# Side-chain swaps in a minibinder for a GyrI-like protein

The target is a GyrI-like small molecule binding domain-containing protein.

Target sequence: MTIDYKKTQKDLYQPKLSPSIIDVPEMVFIMVDGYGDPNTSAEYQSAVEILYGLSYSIKMSKKNGDRPEGYFDYVVPPLEGLWWHRDGSVISDIFDKAQFAWTSMIRQPEFVTSEVFDSLKGVLAKKKPELDLSLARLEKFTEGLCAQILHIGSYDDEPATMAMLERFIAQIGMQPDFTKKRRHHEVYLNDPRKTAPEKLKTVIRYPIRRKED

Starting binder: QAAGELSEEELQELIEEFIAIKNSEEGFELFDEMLDMLANGEMSFAQFLEVMQAADDAEDEDQ

Computed backbone of the complex, before any changes:
Amino acid sequence: MTIDYKKTQKDLYQPKLSPSIIDVPEMVFIMVDGYGDPNTSAEYQSAVEILYGLSYSIKMSKKNGDRPEGYFDYVVPPLEGLWWHRDGSVISDIFDKAQFAWTSMIRQPEFVTSEVFDSLKGVLAKKKPELDLSLARLEKFTEGLCAQILHIGSYDDEPATMAMLERFIAQIGMQPDFTKKRRHHEVYLNDPRKTAPEKLKTVIRYPIRRKED
Amino acid sequence: QAAGELSEEELQELIEEFIAIKNSEEGFELFDEMLDMLANGEMSFAQFLEVMQAADDAEDEDQ
């Protein structure tokens, strides 16, 4: 039996077009940090290659030596990103993409320990020495209380969807909780290389807190 | 290598083969071979990802 988080945790991966609240549990991620416009940045492209190369090396690890303890079959989860501006401000203007800072990440099943991760980095490094795998880290991350909305359309059309999410947050008596650990978050549900811009599906997620907090 | 990438027909054949055998020893050997092809420039990363995502989609479609 193969576990697909998109099917077992639909509230995280199949939200509705209307905004909603979610309490995001602890997850394990492979993460790569960087800067710049994702549409033109070789750094971003390299991060994506690192993330998927490692993710599929881990998935296939049941063959490469000892099977990791607790291994189970799974579907590699979607690519995700955390986004802000280099000066630390929140994203409010997509036109200033050159000033973007980001963490690109892919969720991993809980059997992926630091030992498993480091071992598979070593295996992949031998096969793909041109990838700078030192850029990748394994991190546990509990995002916590958030508001989210499904965006359908191009990434450049996100400001209208973000405005709807912000209005929802205000209507429910809450506020965005952007900090160094709580960022504008996106989950990319389909591949922009194979999907027309108007058909792209992206979960946009804001950390939130009560106003008296 | 000047050509570098698989042809569309070769890629489709690889996808079909990998889906059929991915959970067997032959499938594990094919995965290692794809990593070698990436390293040698015989397969692009985009083609590698297409094979792996097609295999994941086939597992999801199991109904």

All structures and binding changes here are computational predictions, not measurements.

## D36->Y + F48->K

Binder D36 forms a salt bridge with target K127, and binder F48 grazes target Y56. Does D36->Y + F48->K damage binding?

Prediction: It does, severely. The candidate cannot be placed reliably on the target. Losing the salt bridge or putting a charge beside an aromatic surface could each be responsible.

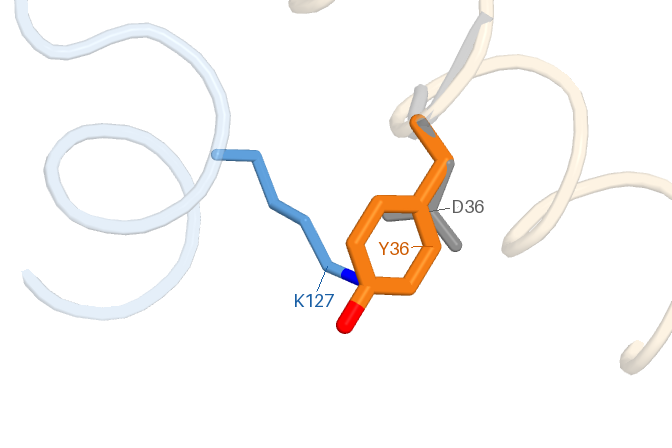
D36->Y near target K127, laid onto the earlier pose, with the old side chain gray, the new orange and the target blue. These views use one predicted model apiece and draw its polar contacts as dashes; a bond that most other predictions lack is treated as absent in the text.

## F48->Y + E50->D

Binder F48 brushes target Y56, while binder E50 rests against target K194. Would F48->Y + E50->D raise or lower binding?

Prediction: Neither; binding likely stays about level. The tyrosine only skims target Y52, G53 and Y56. The aspartate pairs with target R193 and K194, but repulsion from target D191 may offset that. Neither swap is kept.

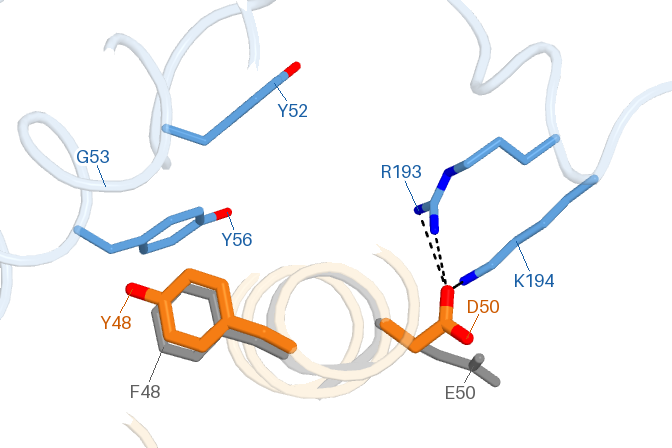
F48->Y + E50->D beside target Y52, G53, Y56, R193 and K194.

## A46->D

Binder A46, in helix 3, just reaches target R193. What is the net effect of A46->D?

Prediction: A gain in binding, making this the running best. The aspartate lies against target R193 and forms a salt bridge, so charge pairing probably explains the gain.

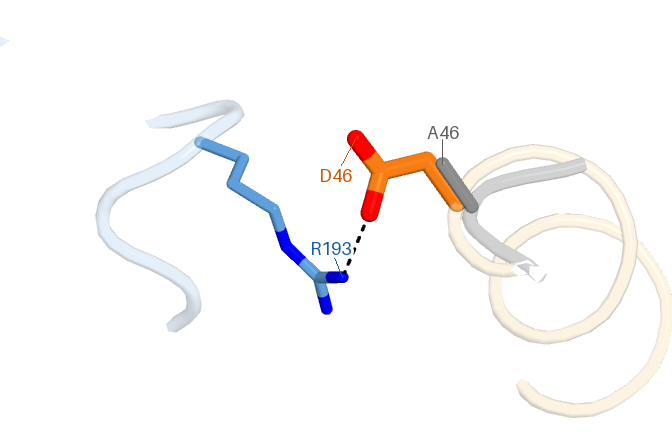
A46->D beside target R193.

## D60->A

Binder D60 touches target D4, K7 and V75, with a salt bridge to K7. Can D60->A out-bind the running best?

Prediction: Yes, and the swap is kept. Alanine gives up the salt bridge but retains a backbone hydrogen bond to target K7. Relief from the like charge of target D4 may outweigh the loss.

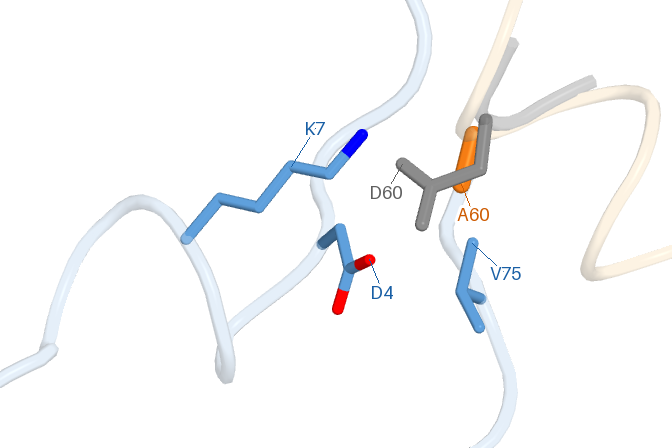
D60->A near target D4, K7 and V75.

## M52->Y

Binder M52, in helix 3, nestles against target Y56 and M60. Does M52->Y make the binder less effective?

Prediction: Yes, far less. No dependable bound arrangement emerges, so the new contacts are unknown. A rigid, polar-tipped ring may not fit where flexible methionine does.

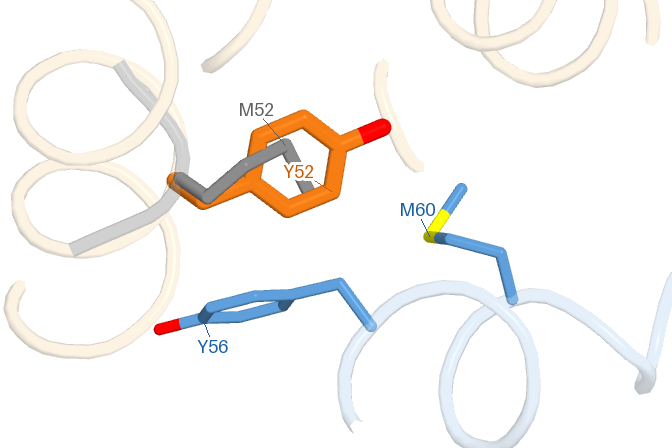
M52->Y near target Y56 and M60.

## F48->W + D57->E

Binder F48 lightly touches target Y56, and binder D57 has no lasting target contact. How should F48->W + D57->E rank against the running best?

Prediction: Above it, and both swaps carry forward. Tryptophan settles against target Y52, G53 and Y56, although binder M52 loses touch with target M60. Binder E57 stays unengaged, so the larger ring is the likelier cause, though it is not tested alone.

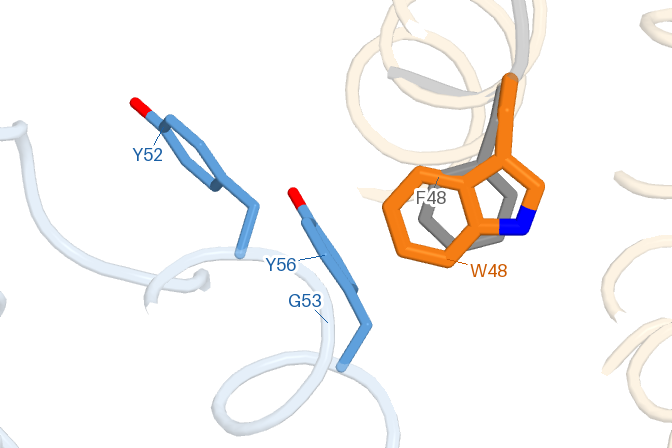
F48->W beside target Y52, G53 and Y56.

## F31->V

Binder F31, in helix 2, lies across target Y56, S57 and M60. Does F31->V harm binding?

Prediction: It does; binding suffers greatly. Valine reaches only target M60, and binder F18 loses its contact with that residue. The short side chain probably leaves a gap in the hydrophobic interface.

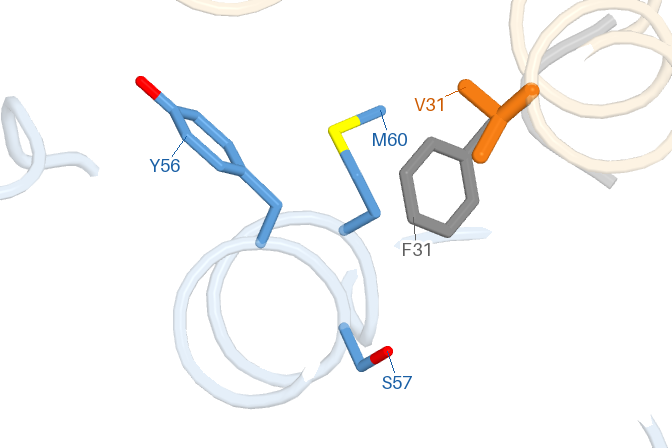
F31->V beside target Y56, S57 and M60.

## D62->E

Binder D62, at the end of helix 3, has no consistent partner on the target. Would D62->E strengthen or weaken binding?

Prediction: Neither, most likely. Glutamate keeps the charge and likewise finds no partner. The running best stands.

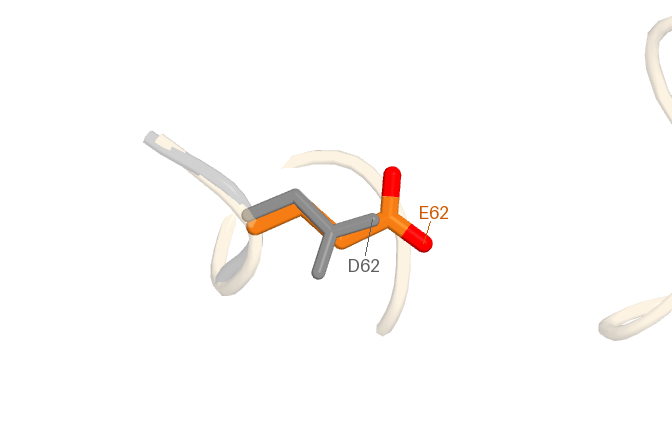
D62->E, with no target residue close enough to draw.

## M52->V + Q63->L

Binder M52 leans on target Y56, while binder Q63 touches target T2 and hydrogen-bonds to its backbone. What is the net effect of M52->V + Q63->L?

Prediction: A loss in binding. Valine still meets target Y56, and leucine meets target T2 without the hydrogen bond. That missing bond, or valine's poorer fit in a helix, could be the cause.

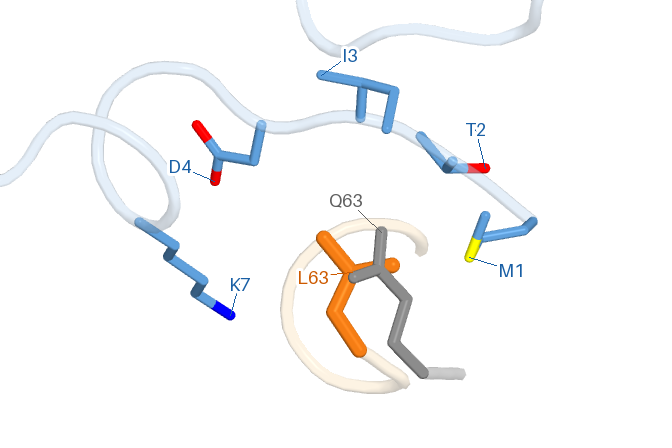
Q63->L near target M1, T2, I3, D4 and K7.

## E8->P

Binder E8, in helix 1, makes no sustained target contact. Can E8->P out-bind the running best?

Prediction: No, it roughly ties and is not kept. Proline also stays off the target. It often disrupts helices, but may be tolerated this early in the chain.

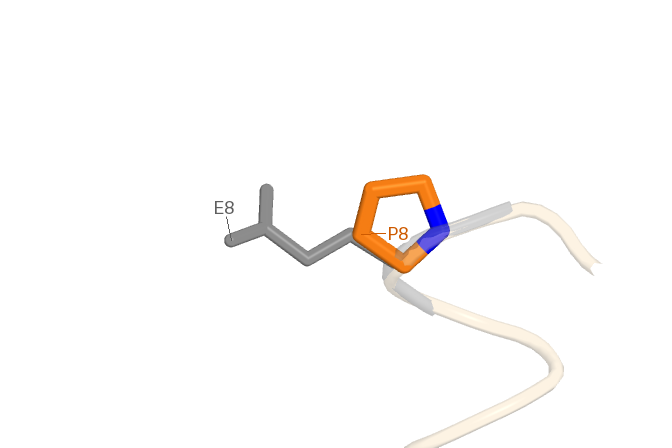
E8->P, with no target residue within drawing range.

## L38->T + D56->N + D62->E

Binder L38 rests on target K128. Binder D56 touches target V75, forms a salt bridge with target K59 and hydrogen-bonds to target Y56 and the V76 backbone. Binder D62 is unengaged. Does L38->T + D56->N + D62->E make the binder less effective?

Prediction: No, more effective, and all three carry forward. Threonine hydrogen-bonds to target K128. Asparagine loses the salt bridge but keeps the hydrogen bonds and fits against target V76, while binder E62 stays free. Elsewhere, binder Q53 gains a hydrogen bond to target Y56, and binder A60 meets target V75. A better polar fit may explain the gain, but neither interface swap is isolated.

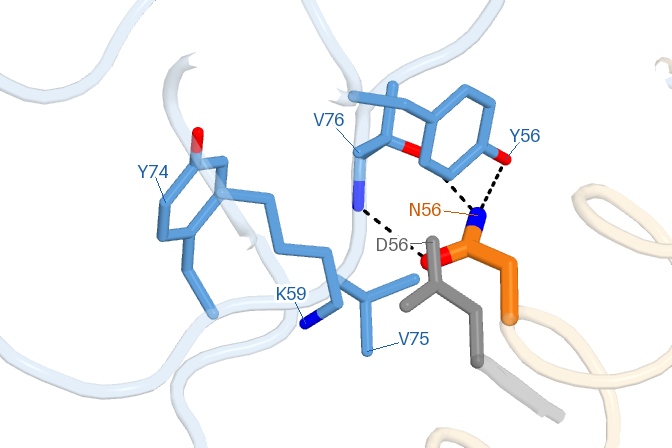
D56->N among target Y56, K59, Y74, V75 and V76.

## F45->M

Binder F45, in helix 3, covers target V48, E49 and Y52. Where should F45->M rank against the running best?

Prediction: About level, so phenylalanine stays. Methionine retains only target E49, and the contacts do not explain why that costs so little.

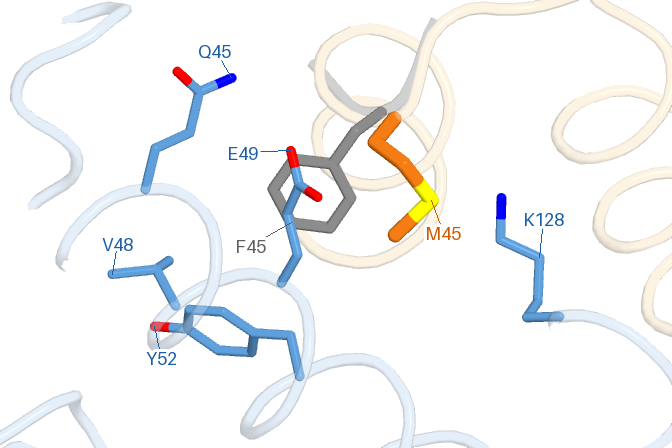
F45->M near target Q45, V48, E49, Y52 and K128.

## A39->K + Q53->K + E59->F

Binder A39 skims target K127, K128 and E130, and binder Q53 hydrogen-bonds to target Y56. Binder E59 hydrogen-bonds to target T2 and pairs with target K59, close to the like charge of target D73. Does A39->K + Q53->K + E59->F damage binding?

Prediction: It does; binding weakens. Binder K39 touches target P129, binder K53 shifts to target Y52 and a salt bridge with target D191, and binder F59 rests on target K59. These contacts may not repay the lost polar bonds, though no single swap can be blamed.

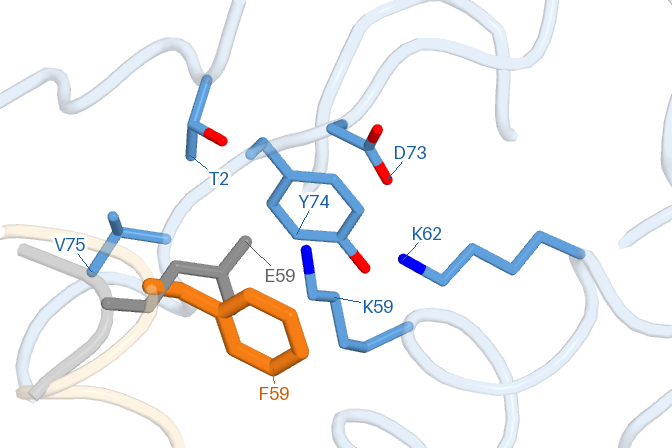
E59->F near target T2, K59, K62, D73, Y74 and V75.

## L35->M

Binder L35, in helix 2, sits against target L124 and K127. Would L35->M raise or lower binding?

Prediction: Probably neither, and leucine stays. Methionine keeps those contacts and adds target K128, suggesting that either hydrophobic side chain covers this patch adequately.

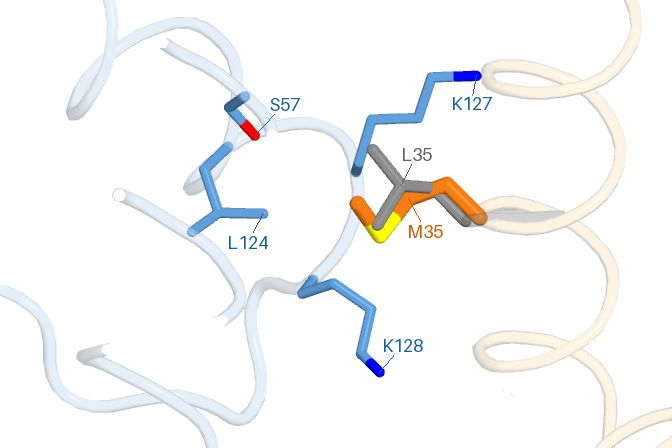
L35->M near target S57, L124, K127 and K128.

## A39->D + M52->F

Binder A39 grazes target K127, K128 and E130, while binder M52 contacts target Y56. What is the net effect of A39->D + M52->F?

Prediction: A loss in binding. Aspartate sits near the like charge of target E130, and phenylalanine touches target Y56, adding a backbone hydrogen bond. Binder D32 and F45 lose contact with target K127 and Y52, respectively. Repulsion, crowding by the ring, or both may be responsible.

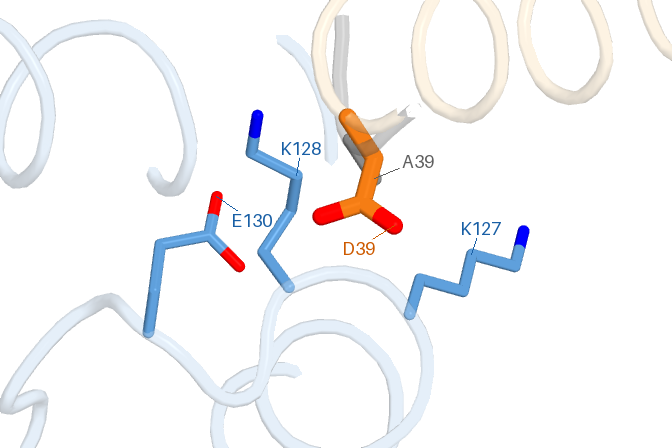
A39->D beside target K127, K128 and E130.

## What does this target want from a binder?

The overall best carries L38->T + A46->D + F48->W + D56->N + D57->E + D60->A + D62->E and is predicted to bind far better than the start, with a confidently modelled interface.

Its sequence: QAAGELSEEELQELIEEFIAIKNSEEGFELFDEMLDMTANGEMSFDQWLEVMQAANEAEAEEQ

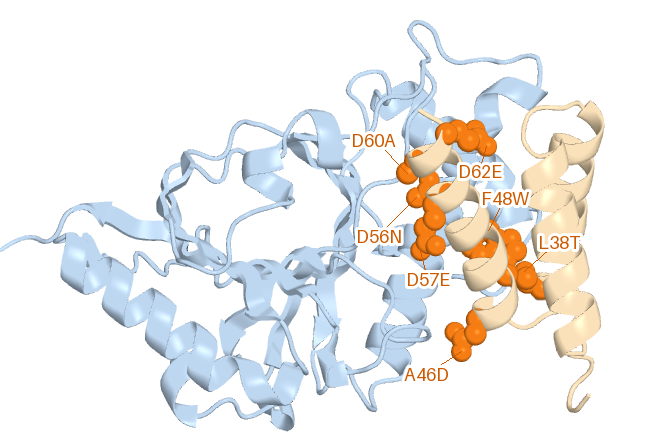
The final complex, with the target pale blue, the binder pale orange and side chains that differ from the start as orange spheres.

The predictions favor a hydrophobic face against the target helix bearing Y52, Y56 and M60. On the binder, that means phenylalanine at 31, flexible methionine at 52 and probably tryptophan at 48, supported by F18, F28 and L49. Binder positions 35 and 45 also accept methionine.

Around this core, they favor matched polar groups. Binder D46 faces target R193, while binder D32, D36 and E59 pair with target K63, K127 and K59, respectively. Binder T38, Q53 and N56 supply neutral hydrogen bonds, and a small, uncharged residue suits binder position 60.

They argue against shrinking binder F31 to valine or putting tyrosine at binder position 52. With less certainty, because the swaps come in groups, they also disfavor other replacements for binder M52, lysine at binder position 48, an acid near target E130, and giving up the polar bonds of binder D36, Q53, E59 or Q63.